Mutating a nanobody against ribosomal protein eS17

A proline near the end of a helix is the most distinctive residue of this site, with leucines and an isoleucine nearby and a long, highly charged helix beyond them. The target is small ribosomal subunit protein eS17 from Nitrososphaerota, and the binder is a nanobody. All structures and binding outcomes here are computed predictions, and none comes from an experiment.

Target sequence: MGKVRTRKVKVLAKEILERYPNEISRSFEENKTLAGKLLKGQVSKKLRNRVAGYLTALAKRLEEKQKKEAESVTTSEEGLGLKEGTI

Starting nanobody: QVQLQESGGGLVQPGGSLRLSCAASGRTISGYNASWFRQAPGKEREFVATATGIGGSTFYADSVQGRFTVSRDNAKNTVYLQMNSLKPEDTAVYYCAIGDVFRSIREPDYWGQGTQVTVSS

Co-folded model of the target and the binder:
Amino acid sequence: MGKVRTRKVKVLAKEILERYPNEISRSFEENKTLAGKLLKGQVSKKLRNRVAGYLTALAKRLEEKQKKEAESVTTSEEGLGLKEGTI
Amino acid sequence: QVQLQESGGGLVQPGGSLRLSCAASGRTISGYNASWFRQAPGKEREFVATATGIGGSTFYADSVQGRFTVSRDNAKNTVYLQMNSLKPEDTAVYYCAIGDVFRSIREPDYWGQGTQVTVSS
Repeated sequence: MGKVRTRKVKVLAKEILERYPNEISRSFEENKTLAGKLLKGQVSKKLRNRVAGYLTALAKRLEEKQKKEAESVTTSEEGLGLKEGTI
Repeated sequence: QVQLQESGGGLVQPGGSLRLSCAASGRTISGYNASWFRQAPGKEREFVATATGIGGSTFYADSVQGRFTVSRDNAKNTVYLQMNSLKPEDTAVYYCAIGDVFRSIREPDYWGQGTQVTVSS
């Protein structure tokens, strides 16, 4: 369960996700640049970096989940140790 | 109301190619995983390919890896499946599907009606 600042990070990240999902990547530096452009003048550098970190972590977790789901070793066996949490 | 409409299916000889299209309406596909599944007669529906809604990654079932290419054009609200080097085993009804990026790519939210692909001499 997150703090109020954590909820604000999630809200901003979700807005970026909804509008520019294909620009989000697994690279923190790329996501920091993206968040800086989209949130310019709206948030502090600290909040921007937290948004970028959230997007980076999300992209990595989703890719790992989706890679496993695509493999012949199916999601029916994934209850044992899926590293990425459910969001 | 989300609707997905597949097209491009047909009869093709082994070794041939087809390009399937899936036009979405009622909702943008931006932010959704876009997938193709197929179902041969008497078999369960199986995963074929996904173009992810985040990060732009693609994933394929082993049986089509290297032969099929999934892509998406969010501006046209359309998903594509390029099928090369087709084999008789690829004969099936092909379904387009989209799902929220947090859902399993094997359990999409919305499905199309399907388009028949037949690979035969």

Numbering runs sequentially along each chain, without an antibody scheme. Initially, binder Ile54 (CDR2) and Phe102 (CDR3) cover target Leu17 and Leu62. Binder Phe47, Phe59, Ile105 and Arg106 line the target helix from Glu63 to Ala70. Each mutant is compared with its parent, the best design so far.

1. The mutation p.Ser104Gly removes a CDR3 side chain that grazes target Lys65 and Glu69. Predicted affinity decreases, and the parent stays. The mutant has no reliable binding pose, so contacts cannot explain the loss, though glycine may make the loop too flexible.

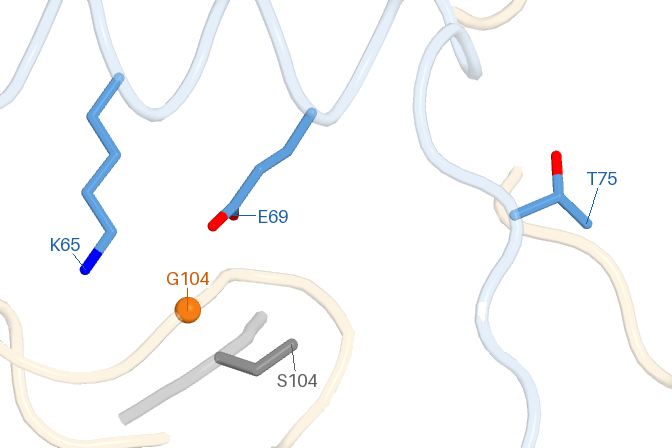
p.Ser104Gly near target Lys65, Glu69 and Thr75, with the old side chain gray, the new one orange and target residues blue. Only one of the repeated predictions is pictured each time, with dashes for its possible hydrogen bonds; a bond that most other predictions lack is treated as absent in the text.

2. This mutant combines p.Ser30Thr in CDR1 with p.Arg103Pro in CDR3, where the old residues only brush target Pro21 and Lys65, respectively. Predicted affinity decreases sharply. The complex cannot be modelled with confidence. Proline could distort CDR3 by restricting its backbone, but neither mutation is tested alone.

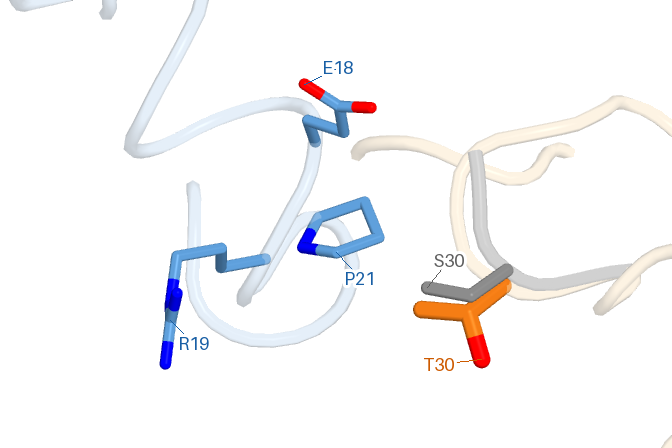
p.Ser30Thr laid onto the parent's pose, beside target Glu18, Arg19 and Pro21.

3. In CDR3, p.Ile105Tyr replaces a residue lying against target Gln66, Glu69 and Ala70, while p.Arg106Val replaces one that hydrogen-bonds to the backbone of target Glu69 and Ala70. The result is a large decrease in predicted affinity. No dependable pose emerges. Valine cannot make arginine's side-chain hydrogen bonds, and tyrosine may be too bulky against the helix, so either could be responsible.

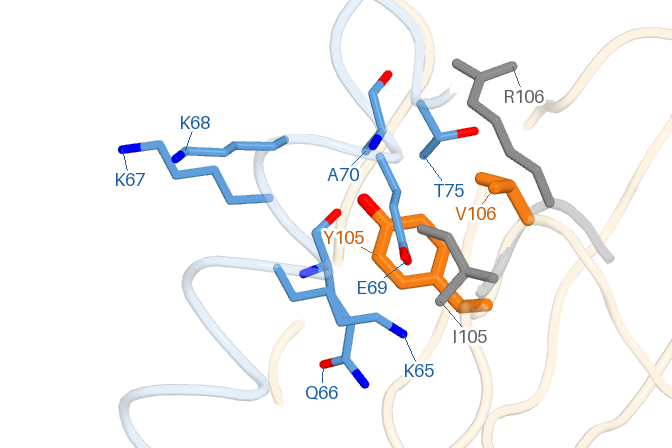
p.Ile105Tyr and p.Arg106Val laid onto the parent's pose, along target Lys65 to Ala70.

4. Here p.Ser30Thr, at the light contact with target Pro21, accompanies p.Arg106Asp, at the arginine bonded to the target backbone. Predicted affinity decreases steeply. The pose is uncertain, but an aspartate would plausibly be repelled by target Glu69 and Glu71. A cost from the threonine cannot be excluded.

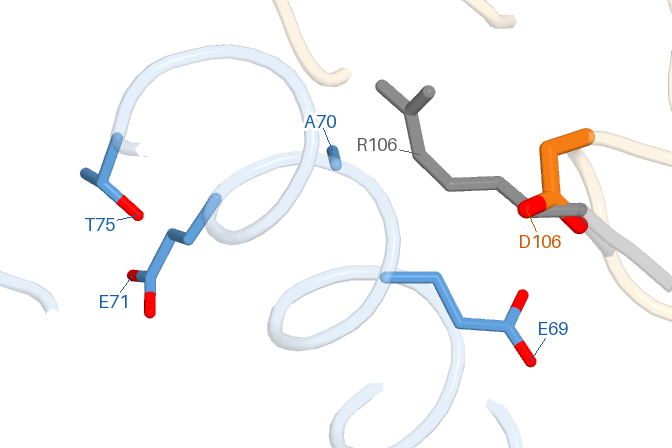
p.Arg106Asp with target Glu69, Ala70 and Glu71.

5. With p.Ser30Asn, only the CDR1 serine beside target Pro21 changes. Predicted affinity is essentially unchanged, so the parent stays. The asparagine just reaches target Asn22, which suggests that one marginal contact has replaced another.

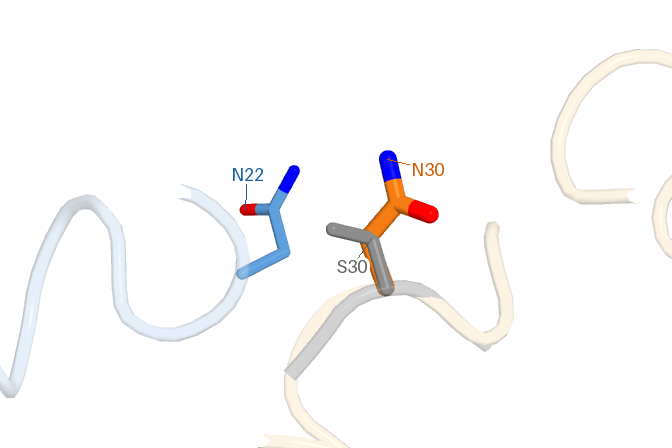
p.Ser30Asn near target Asn22, with the parent laid onto the mutant's pose.

6. The CDR2 mutation p.Gly55Tyr adds a large side chain where glycine hardly meets target Pro21 and Ile24. Predicted affinity increases, and this mutant becomes the parent. The tyrosine rests against target Ile24, Ser25, Arg26, Ala59 and Glu63, probably filling vacant space between the target's loop and helix. In CDR3, Val101 gains contact with target Pro21, and Phe102 with target Lys14 and Glu18, although binder Arg106 loses some of its contacts.

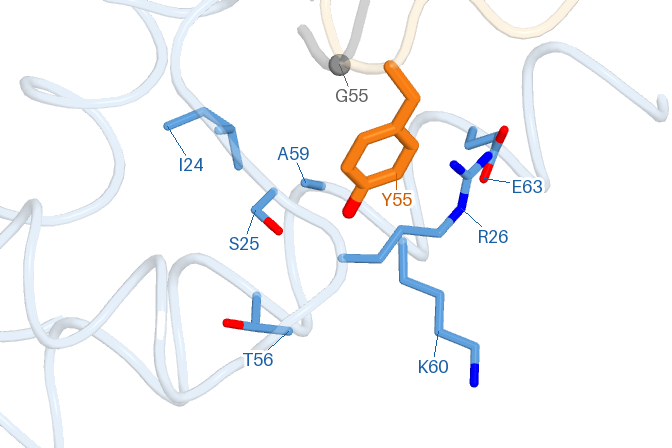
p.Gly55Tyr among target Ile24, Ser25, Arg26, Ala59 and Glu63.

7. Two CDR3 mutations come together: p.Asp100Arg, at a residue with no stable target contact, and p.Phe102Leu, at a ring touching target Lys14, Leu17, Glu18 and Leu62. The pair increases predicted affinity and is carried forward. Arg100 meets target Glu18, Leu102 keeps target Leu17, and the backbone of binder Val101 loses its hydrogen bond to target Gln66. Removing a negative charge near Glu18 may help, as may the smaller leucine, but their contributions are not separated.

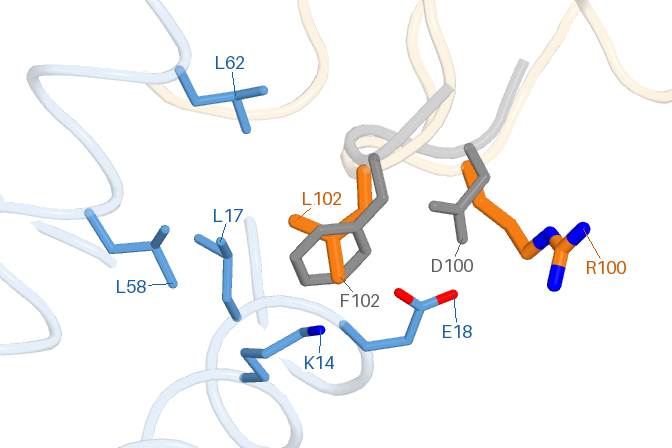
p.Asp100Arg and p.Phe102Leu with target Lys14, Leu17, Glu18 and Leu62.

8. In CDR2, p.Tyr55Phe takes the hydroxyl off the ring spanning the target's loop and helix, and p.Ser57Tyr enlarges a serine hydrogen-bonded to target Glu63. Predicted affinity decreases greatly. Phe55 keeps most of its neighbours but loses target Ile24, while Tyr57 touches and hydrogen-bonds to target Arg26 and Glu63. Binder Phe59 loses Glu63, which hints at crowding, but the contacts do not account for so large a loss.

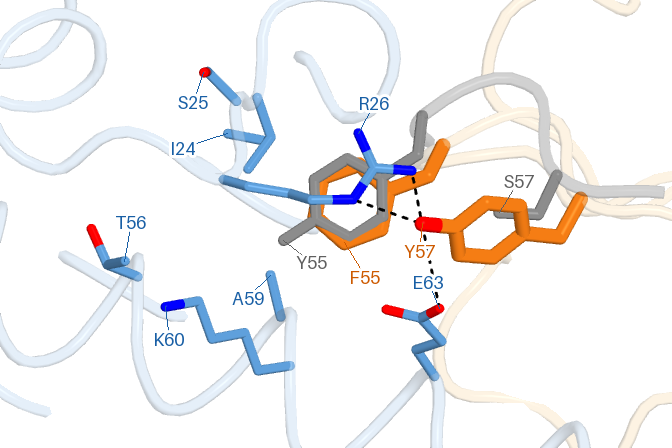
p.Tyr55Phe and p.Ser57Tyr with target Ile24, Arg26, Ala59 and Glu63.

9. The mutation p.Ile54Val trims one carbon from a CDR2 residue now touching target Leu17 and Pro21. An increase in predicted affinity makes this the new parent. Valine sits against target Ile24, while binder Thr52 settles against target Gln66 and binder Ser57 against target Glu63. The shorter side chain may let the whole loop sit closer.

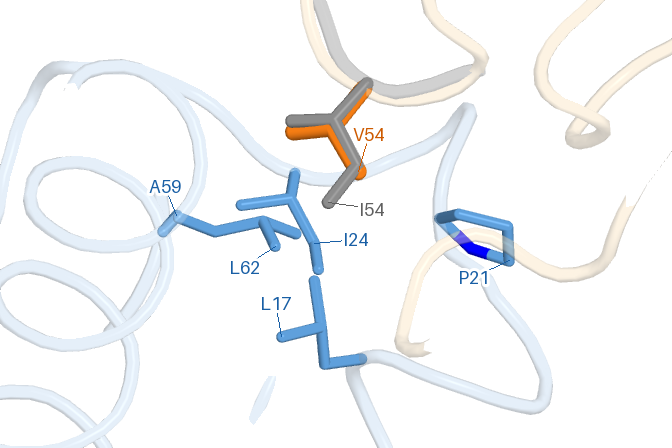
p.Ile54Val among target Leu17, Pro21, Ile24 and Leu62.

10. In CDR3, p.Val101Trp replaces the valine resting on target Leu17 and Pro21. Predicted affinity decreases sharply. No convincing pose is found, perhaps because the indole cannot fit a space that suits valine.

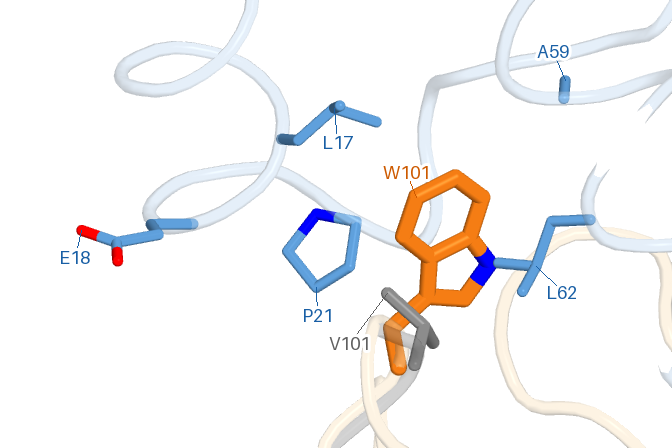
p.Val101Trp with target Leu17, Glu18 and Pro21.

11. The CDR1 mutation p.Gly31Arg puts a long, charged side chain where glycine skims target Pro21 and Asn22. There is a large decrease in predicted affinity. The arginine forms a salt bridge with target Glu30, but the nanobody shifts. Despite some new contacts, binder Tyr55 leaves target Ser25 and binder Val101 leaves target Pro21. The salt bridge apparently does not repay the disturbed packing.

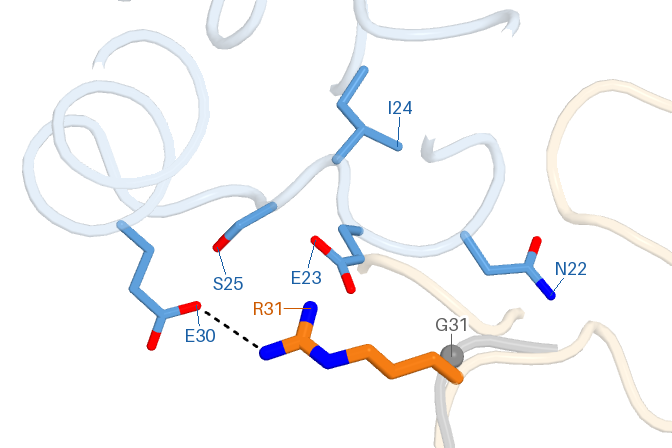
p.Gly31Arg near target Asn22 and Glu30, with the parent laid onto the mutant's pose.

12. This CDR2 mutant pairs p.Thr52Leu, at a contact with target Gln66, with p.Tyr55Trp, at the ring against target Ser25, Arg26, Ala59 and Glu63. Predicted affinity decreases steeply. Both new residues keep the same partners, yet the pose moves. Extra bulk at either position may push the nanobody out of place.

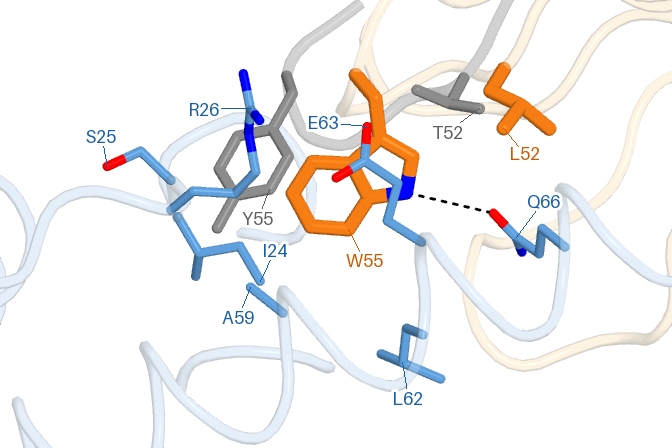
p.Thr52Leu and p.Tyr55Trp with target Ser25, Arg26, Glu63 and Gln66.

13. With p.Arg100Lys, one positive residue replaces another in CDR3, where the arginine no longer has a steady target contact. Predicted affinity stays about level, and arginine is retained. Lysine finds no lasting partner either, so the exact shape here probably matters little.

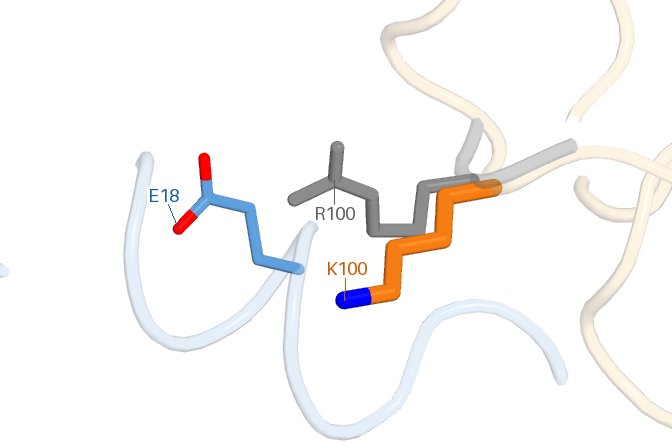
p.Arg100Lys near target Glu18.

14. Here p.Val54Leu enlarges the CDR2 residue against target Ile24, and p.Arg100Gly removes the unpartnered CDR3 side chain. Together they decrease predicted affinity. Leucine reaches target Leu17, Ile24, Ala59 and Leu62, while binder Phe59 loses target Glu63. Leucine may prop the loop away, as isoleucine perhaps does, but lost charge or added flexibility at position 100 could also be the cause.

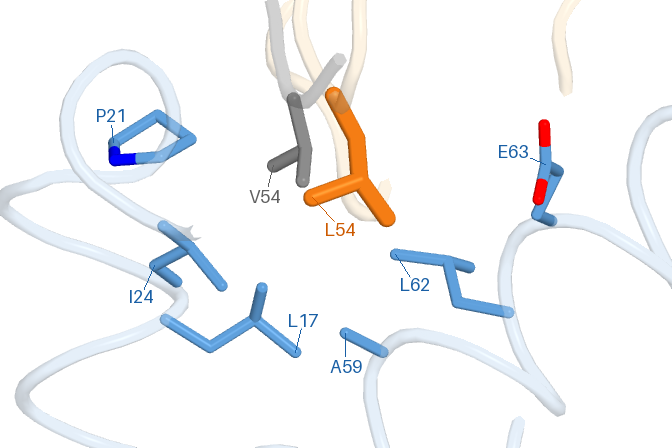
p.Val54Leu among target Leu17, Ile24, Ala59 and Leu62.

15. The mutation p.Gly53Pro replaces a CDR2 glycine in faint contact with target Pro21 and Asn22. Predicted affinity increases, and the proline is kept. Its ring nestles against both residues. New hydrogen bonds join the backbone of binder Ser30 to target Asn22, and binder Tyr55 to the backbone of target Lys60, although some packing along the long helix is lost. Proline probably both adds contact surface and steadies the loop.

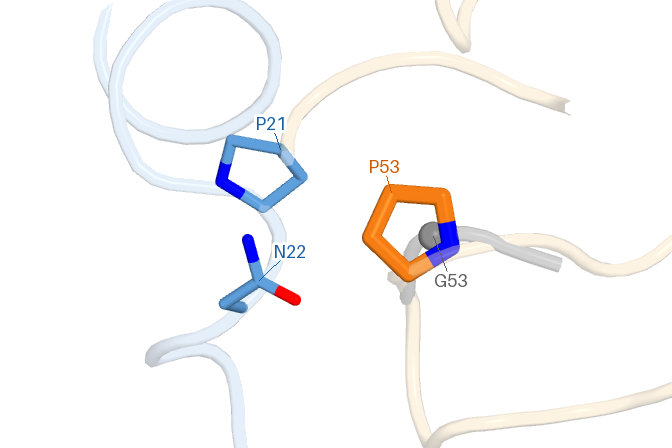
p.Gly53Pro beside target Pro21 and Asn22.

16. This mutant combines p.Gly31Thr, at the CDR1 glycine skimming target Pro21 and Asn22, with p.Thr52Ser, at a CDR2 residue now only grazing target Gln66. Predicted affinity hardly moves, and the parent stays. Thr31 leans on target Pro21 and Ser52 remains marginal. Binder Asp62 gains target Glu71 while binder Pro53 loses target Asn22, so gains and losses may cancel.

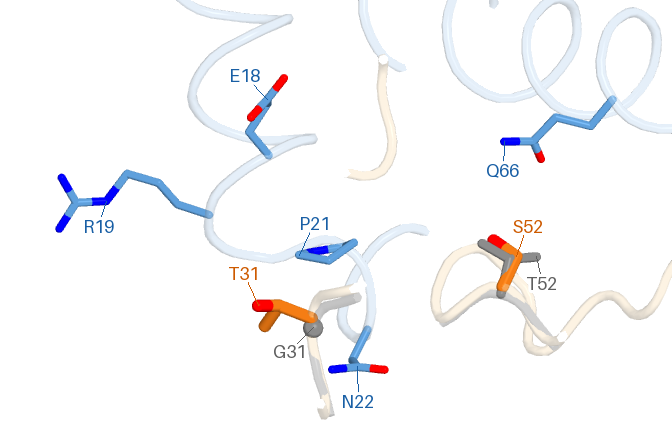
p.Gly31Thr and p.Thr52Ser with target Pro21, Asn22 and Gln66.

The best design is mutant 15, which carries p.Gly53Pro, p.Ile54Val, p.Gly55Tyr, p.Asp100Arg and p.Phe102Leu. Its predicted affinity is far higher than that of the starting nanobody, and its interface is modelled with confidence.

Final sequence: QVQLQESGGGLVQPGGSLRLSCAASGRTISGYNASWFRQAPGKEREFVATATPVYGSTFYADSVQGRFTVSRDNAKNTVYLQMNSLKPEDTAVYYCAIGRVLRSIREPDYWGQGTQVTVSS

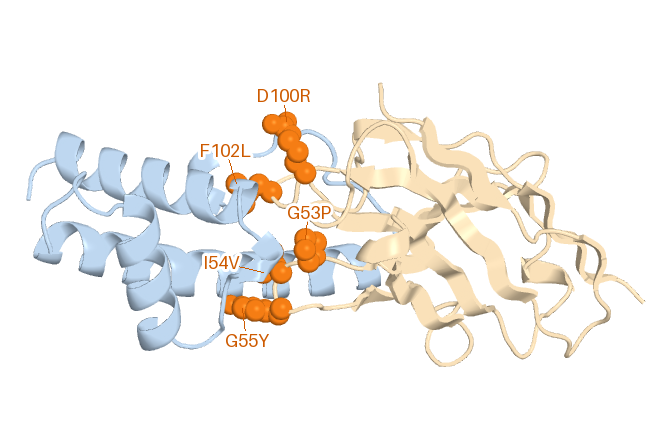
The final complex, with the target pale blue, the binder pale orange and side chains that differ from the start as orange spheres.

Against this target, the predictions favor a closely fitted CDR2. That means proline at 53 against target Pro21 and Asn22, a small hydrophobic valine at 54 beside target Leu17, and tyrosine at 55 bridging the target's Ile24 to Arg26 loop and the long helix. In CDR3, they favor modest aliphatic side chains at 101 and 102 around target Leu17, with either arginine or lysine at 100.

Along the target helix, the favored design keeps binder Ser57 hydrogen-bonded to target Glu63, with binder Phe47, Phe59 and Ile105 supplying the packing. Binder Ser104 bonds to target Glu69, and binder Arg106 to the backbone of target Glu69 and Ser72. Of these binder positions, only 104 is tested alone.

The predictions argue against tryptophan at 101, arginine at 31 and glycine at 104. Less certainly, because the mutations come in pairs, they disfavor added bulk at 52, 54, 57 or 105, other aromatic rings at 55, proline at 103 and replacing Arg106. Extra contacts alone do not raise predicted affinity here, so avoid side chains that gain them by displacing their neighbours.